Scientist: The target is a bacterial PF12958 family protein, with the sequence MKELEKAIDQLKKENDRIEKAQNRAKLLNQKINKLKRNAETKRKVQKGGVFEAFEREITGRQEDTNNDLIYAFLDYVLSDNRNREKLKELTEIHLKEKEISLEENSNLGEENANDDFEELTEEE

The starting minibinder is PSLRERRLRALRELKKNFSESADRFIEMMAKSGLVSEREIEDLRAAKIAKLSFIQFMIEELENS

In silico complex, binder last:
């Protein structure tokens, strides 16, 4: 039971890492699209859109600032103990449900046991 | 109570508490004058996205 609980908790932590990595990849894709638009805007220079193109490039850098703001928002909200306790409760409920599923179906548990979707930010 | 009922209760409480904390942060940022109107809209969108996800989970359980 304790070893199973530890494995389930580790799986949950790995799923959280995957979600964060997916969010970062989404933001990177937004940056890439912004750079592609900037390149197309440079081709439109003689159409009088130069200042608007330059403003959009600066706004792209402000998207990095917006990511810090979203992080601060989430950090503030998730630092509220009431929110942390409910997330912990939901995690416990999820782990109990997975514990039952793992005992009935061991093959599904192996798919998540060693997930290498860690972004460059390993915890250790 | 069943795991389903406990999950519904926890999600409903999380939705309420999350919304209150989010509103507090957004109001604080808006009063500070340190963030633009666009940045406030981004915060509101983030709040709505997270609340919509919680609401989706509630509705999935209610319809199961």
């Amino acid at each position: 039971m304790k070893e199973l609980e530890k494995a389930i908790d580790q799986l949950k932590k790995e799923n959280d890492r995957i979600e964060k990595a997916q969010n970062r990849a989404k933001l990177l894709n937004q940056k890439i699209n912004k750079l592609k638009r900037n390149a197309e805007t440079k081709r439109k220079v003689q159409k009088g859109g130069v200042f608007e193109a330059f403003e959009r490039e600066i706004t792209g850098r402000q998207e990095d600032t917006n990511n810090d703001l979203i992080y601060a928002f989430l950090d503030y909200v998730l630092s509220d103990n009431r929110n942390r306790e409910k997330l912990k409760e939901l995690t416990e409920i999820h782990l109990k449900e997975k514990e039952i599923s793992l005992e009935e179906n061991s093959n599904l548990g192996e798919e998540n046991a060693n997930d290498d979707f860690e972004e460059l930010t390993e915890e250790e | 109570p069943s795991l389903r009922e406990r999950r519904l209760r926890a999600l409903r409480e999380l939705k309420k508490n999350f919304s209150e904390s989010a509103d507090r942060f957004i109001e604080m940022m808006a009063k500070s004058g340190l963030v633009s109107e666009r940045e406030i809209e981004d915060l509101r969108a983030a709040k709505i996205a997270k609340l919509s996800f919680i609401q989706f989970m509630i509705e999935e359980l209610e319809n199961s």

Colleague: All structures and binding outcomes here are computational estimates, and none has been measured.

Scientist: In which direction does R7K+A10V+S21R push predicted binding?

Colleague: Sharply downward, with no reliable pose. In the starting binder, Arg7 forms a salt bridge with target Glu97, Ala10 rests on target Leu90, and Ser21 hydrogen-bonds to target Asp80 and Asn83. A long arginine may not fit the serine's niche, but this variant can't separate the edits.

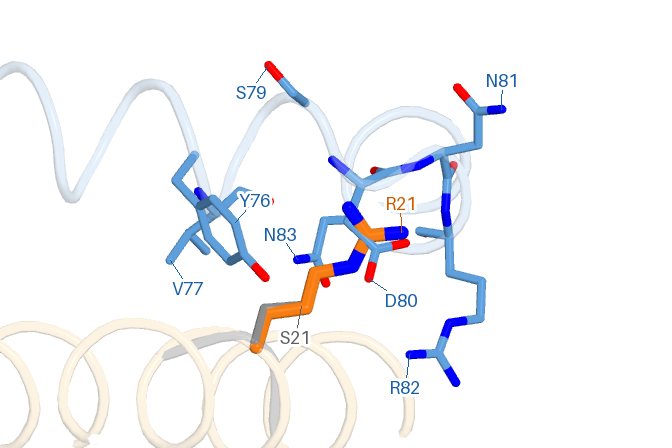
S21R overlaid near target Val77, Asp80 and Asn83, with the old side chain gray, the new one orange and target residues blue. In every panel, a dashed line is a polar contact in that particular model; some don't hold up in repeat predictions, and the text doesn't count them.

Scientist: Tell me plainly whether R6L+F18I+L43Q helps or harms predicted binding.

Colleague: Harms, badly, and the placement becomes uncertain. The edits replace side chains lying against target Ile93, Val77, and the Leu69 and Phe73 pair, respectively. Losing an aromatic ring and putting an amide against hydrophobic residues could both be costly.

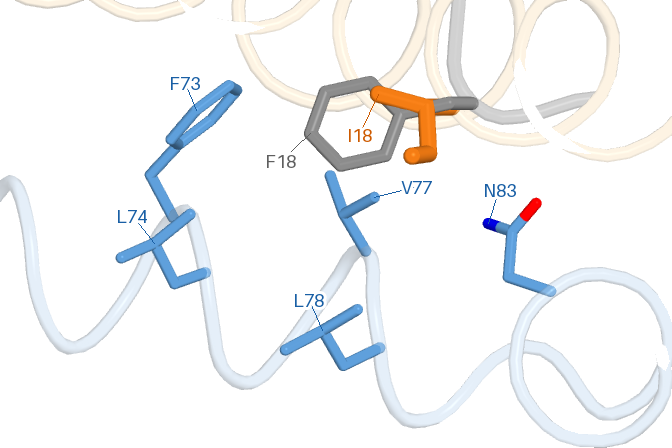
F18I overlaid near target Phe73, Val77 and Asn83.

Scientist: Does R7K alone compromise predicted binding?

Colleague: No, it's an improvement, and becomes the incumbent. Lysine keeps the positive charge and, like arginine, lies along target Ile93 and pairs with Glu97. Those unchanged contacts don't explain the gain.

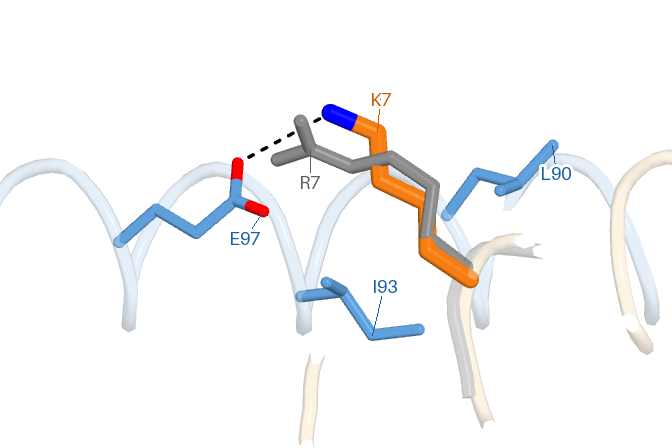
R7K with target Leu90, Ile93 and Glu97.

Scientist: Which way does A10V+L14F+M57Q move modelled binding?

Colleague: Upward, so all three carry forward. The pose shifts, and binder Val10 adds target Lys86 to alanine's partners, Glu89 and Leu90. Binder Phe14 occupies leucine's place against target Asn83, Lys86 and Leu87, while binder Gln57 grazes target Leu120. Larger hydrophobic side chains may fill the first helix's interface better, though the credit is shared.

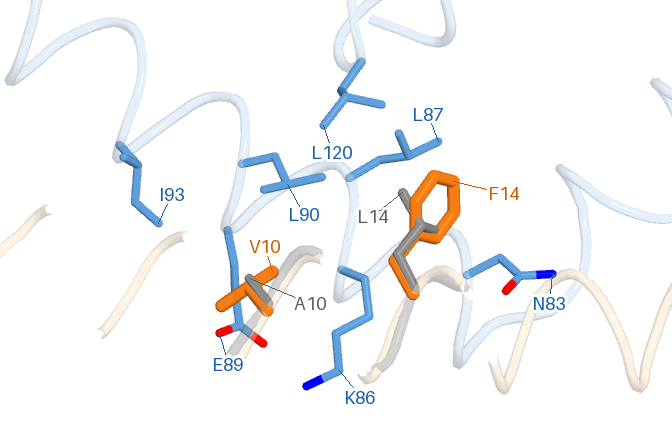
L14F and A10V with target Asn83, Lys86, Leu87, Glu89 and Leu90.

Scientist: Does K7R+E13D+F14Q help or harm in the predictions?

Colleague: It harms greatly, leaving no convincing pose. Besides undoing the lysine gain, it shortens binder Glu13, which bridges to target Lys86, and puts a polar amide where binder Phe14 meets target Leu87. Both reach and hydrophobic packing may suffer.

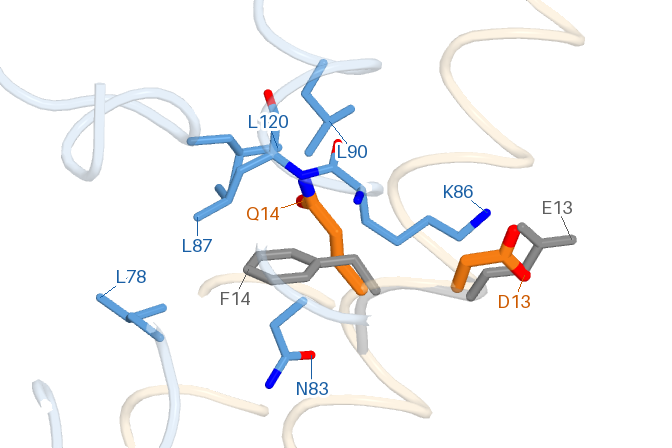
F14Q and E13D overlaid near target Asn83, Lys86 and Leu87.

Scientist: Does R6I+L11I+M29F compromise modelled binding relative to the incumbent?

Colleague: Yes, severely, and no dependable complex emerges. In the incumbent, Arg6 lies on target Ile93, Leu11 on target Leu90, and Met29 just brushes target Leu69. Isoleucine branches close to the backbone and suits helices less well than leucine, but the cause is unresolved.

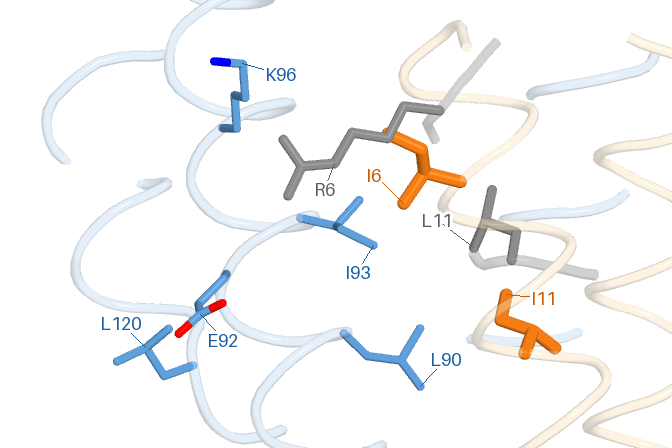
R6I and L11I near target Leu90, Ile93 and Lys96.

Scientist: Where does V10A+F56K+Q57M take predicted binding?

Colleague: Nowhere; it stays about level, and the incumbent stands. Binder Ala10 gives up target Lys86, and position 56 still has no steady partner. As the pose shifts, binder Met57 and Phe53 gain hydrophobic packing around target Ile58, while binder Arg6 leaves target Ile93 and binder Asp42 loses its hydrogen bond to target Asn66. Gains and losses may cancel.

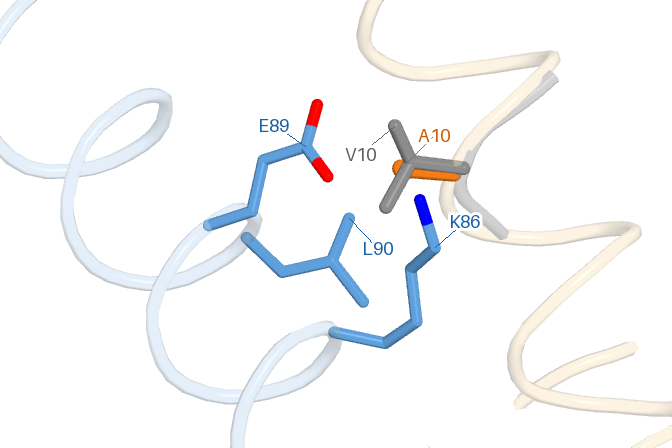
V10A with target Lys86, Glu89 and Leu90.

Scientist: Is F14I+E20D+R38K predicted to help or harm?

Colleague: To harm, heavily, with no trustworthy pose. Binder Arg38 has no steady target contact, so suspicion falls on the others. Isoleucine may not cover target Lys86 and Leu87 as the ring does, and aspartate may fall short of target Arg82, the salt-bridge partner of binder Glu20.

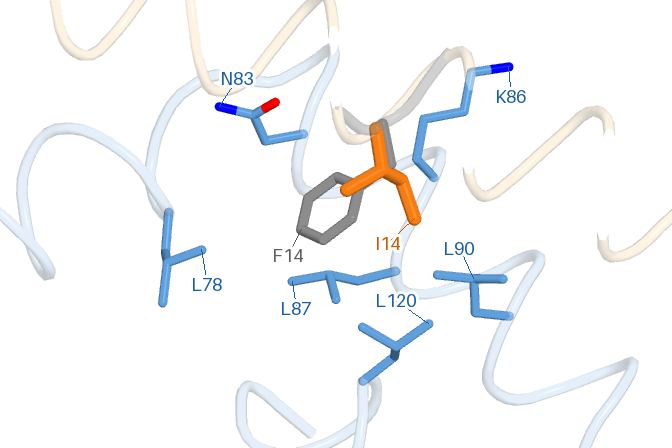
F14I overlaid near target Asn83, Lys86 and Leu87.

Scientist: Does R24E+F25W+F53L compromise computed binding?

Colleague: Yes, drastically, and the docking is uncertain. Binder Arg24 sits near target Arg82 but pairs with Asp80, so reversing its charge could trade one repulsion for another. Tryptophan may crowd the site of binder Phe25, against target Leu69, Ala72, Phe73 and Tyr76. Binder Phe53 also loses the ring that meets target Leu120.

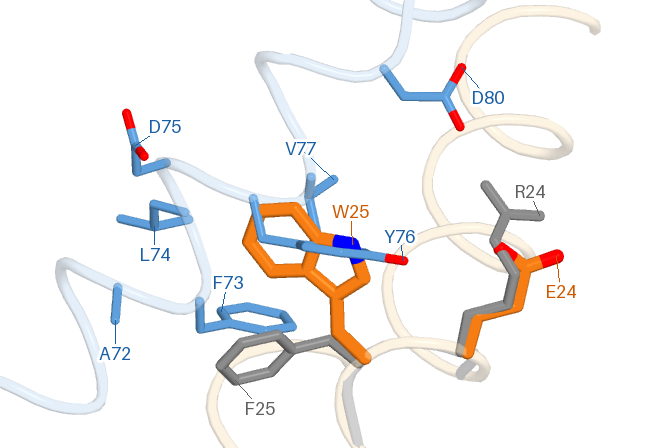
F25W and R24E overlaid near target Ala72, Phe73, Tyr76 and Asp80.

Scientist: In which direction does K50S+F56R+L61T push predicted binding?

Colleague: Upward, making this the incumbent. None of these second-helix positions had a steady target contact before. Now binder Ser50 nestles against target Phe54, and binder Arg56 bridges to target Glu57 despite the nearby target Arg61. Binder Thr61 stays clear. The pose shifts, bringing binder Phe14 and Phe18 onto target Phe54 and binder Val10 onto target Ile93, though the bond to target Asn66 from binder Asp42 goes. I infer that a small residue and a new charge pair let the helices settle closer, but no edit is isolated.

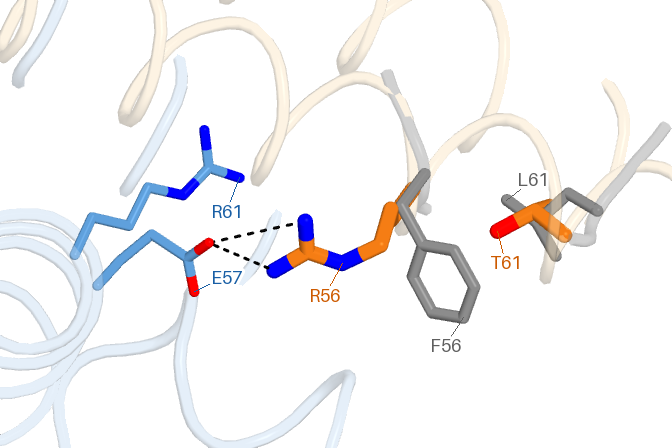
F56R and L61T, with target Glu57 and Arg61.

Scientist: Tell me plainly whether L43A helps or harms modelled binding.

Colleague: Neither, really, so leucine stays. Alanine only skims target Leu69 and Phe73, which leucine packs against, and binder Glu39 also leaves Leu69. However, binder Met29 and Lys47 pick up those two target residues, perhaps compensating.

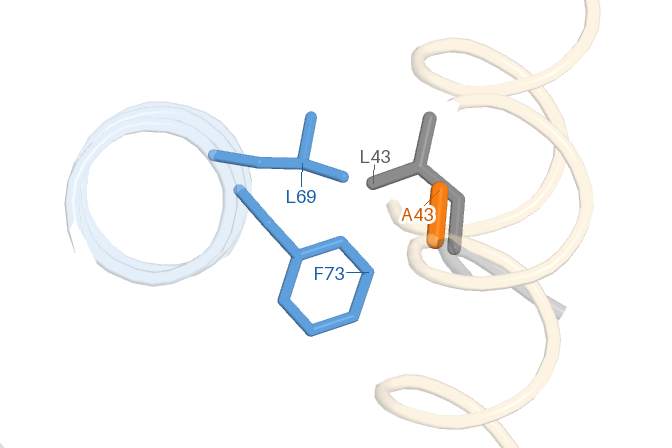
L43A with target Leu69 and Phe73.

Scientist: Does R6D+F25Y+A45Q compromise predicted binding?

Colleague: No, it roughly matches the incumbent, which we keep. Binder Asp6 removes a positive charge near target Lys96 but nearly loses Ile93. Binder Tyr25 preserves the ring's packing on target Ala72, Phe73 and Tyr76, and binder Gln45 adds a backbone hydrogen bond to target Gln62. The edits seem tolerated, or offset one another.

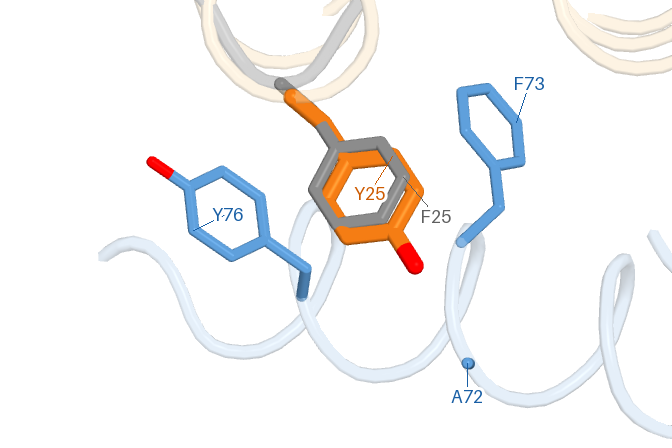
F25Y with target Ala72, Phe73 and Tyr76.

Scientist: Which way does S21R+F25Y+F53L send computed binding?

Colleague: Far downward, without a credible pose. Binder Tyr25 was just tolerated, which points toward the other edits, both seen in earlier steep drops. Arginine may disrupt the serine's bonds to target Asp80 and Asn83. Leucine may underfill the site of binder Phe53, which now spans target Ala53, Phe54, Glu57 and Leu120.

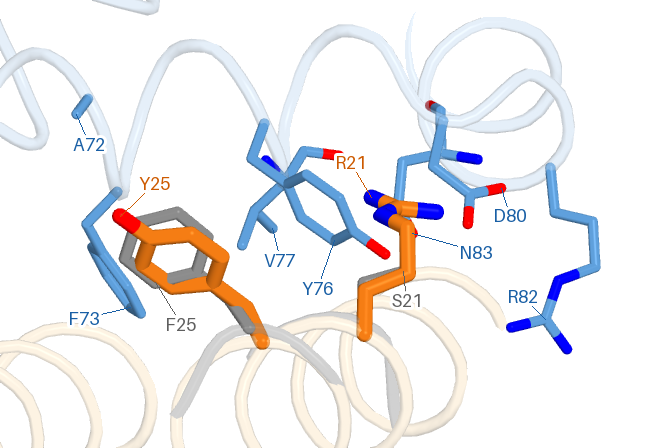
S21R and F25Y overlaid near target Phe73, Tyr76, Asp80 and Asn83.

Scientist: Does L3I+F14Y+E60A help or harm predicted binding?

Colleague: Harms. Binder Ile3 keeps target Glu97 but loses Ile93 and Lys96, and binder Tyr14 loses target Phe54, perhaps because its hydroxyl suits that hydrophobic spot poorly. Binder Ala60 drops a like-charge contact with target Asp116. Any relief seems outweighed, as packing on target Phe73 and Ile58 also thins.

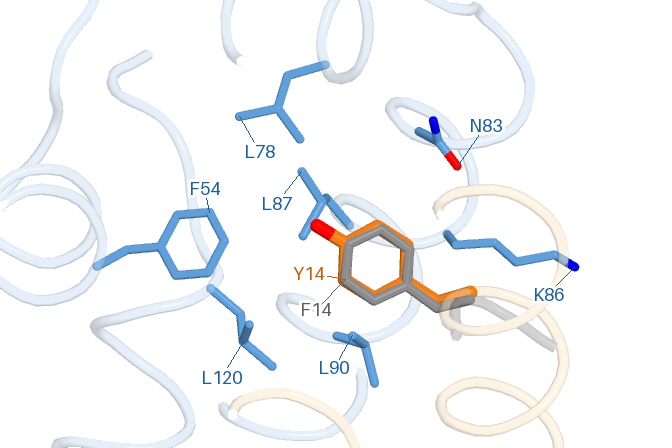
F14Y with target Phe54, Asn83, Lys86 and Leu87.

Scientist: Is R6Q+F14L+A22Y expected to compromise binding?

Colleague: Yes, greatly. Binder Gln6 hardly reaches target Ile93, and binder Leu14 loses target Phe54 and Asn83. Binder Tyr22 adds target Val77 to alanine's contact with Phe73, but binder Phe18 loses that Phe73 contact and its backbone bond to target Asn83, and binder Met28 leaves target Tyr76. Leucine served at 14 in the starting design, so the bulky tyrosine may share the blame by displacing its neighbours.

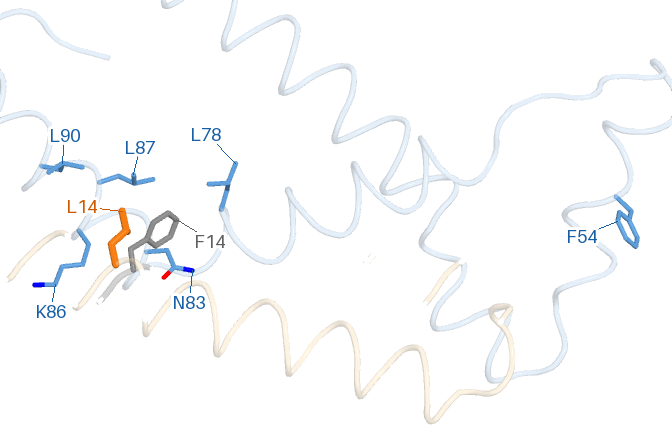
F14L with target Phe54, Asn83, Lys86 and Leu87.

Scientist: Where does N17Y+L43D+S50M push modelled binding?

Colleague: Steeply downward, with no settled placement. Tyrosine adds bulk beside target Arg82, aspartate puts a charge against target Leu69 and Phe73, and methionine may crowd target Phe54. Since alanine was tolerated at binder position 43, any trouble there probably comes from charge rather than lost bulk.

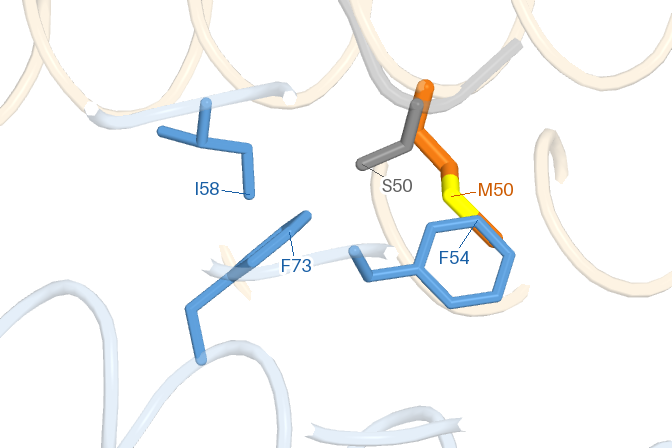
S50M overlaid near target Phe54, Ile58 and Phe73.

Scientist: Is N17Q+S21Y+A49W predicted to help or harm?

Colleague: To harm, by a wide margin, despite new hydrogen bonds. Binder Gln17 leaves target Arg82 to bond with Asn83, while binder Tyr21 bonds to target Asp80 and Arg82 but loses Asn83. Binder Trp49 lies on target Arg61 rather than Ile58. The binder's Phe18 backbone bond and Glu20 salt bridge both disappear, suggesting that added bulk disturbs a close fit.

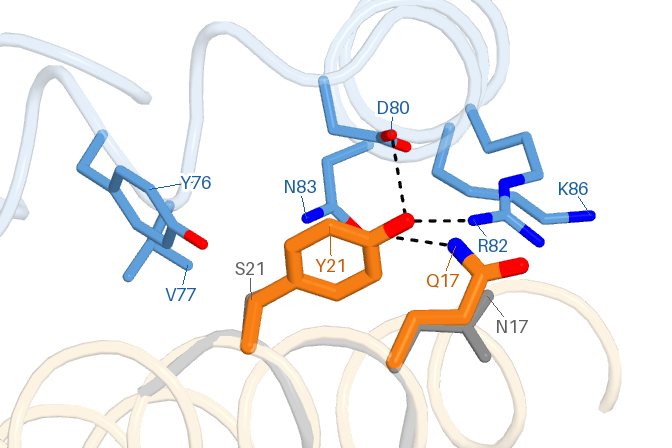
S21Y and N17Q with target Val77, Asp80, Arg82 and Asn83.

Scientist: Which design comes out best overall?

Colleague: The incumbent, carrying R7K+A10V+L14F+K50S+F56R+M57Q+L61T. It has a confidently modelled interface and far better predicted binding than the start. Its sequence is PSLRERKLRVLREFKKNFSESADRFIEMMAKSGLVSEREIEDLRAAKIASLSFIQRQIEETENS

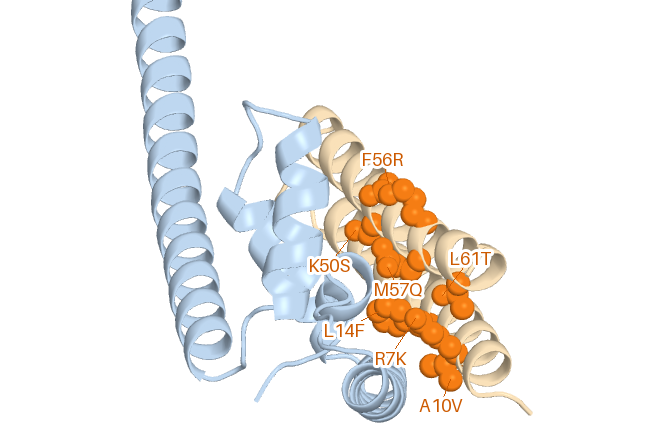
The final complex, with the target pale blue, the binder pale orange and side chains that differ from the start as orange spheres.

Scientist: What does this target want from a binder?

Colleague: The predictions favor an aromatic core, with binder Phe14, Phe18 and Phe53 gathered around target Phe54, and phenylalanine or tyrosine at 25 against target Phe73 and Tyr76. Binder Leu3, Val10 and Leu11 extend the hydrophobic packing along target Leu90 and Ile93.

Around that core, they favor complementary charges: binder Lys7 with target Glu97, Glu13 with target Lys86, Glu20 with target Arg82, Arg24 with target Asp80, and Arg56 with target Glu57. Close approaches seem to need small residues, notably binder Ser21, which bonds to target Asp80 and Asn83, along with binder Ala22, Ala49 and Ser50.

Avoid bulk at those tight spots, replacements for the phenylalanines at 14, 18 and 53, and polar or charged groups at 43, although alanine is tolerated there. Most of these preferences are inferred from combined edits; only R7K is an isolated predicted gain.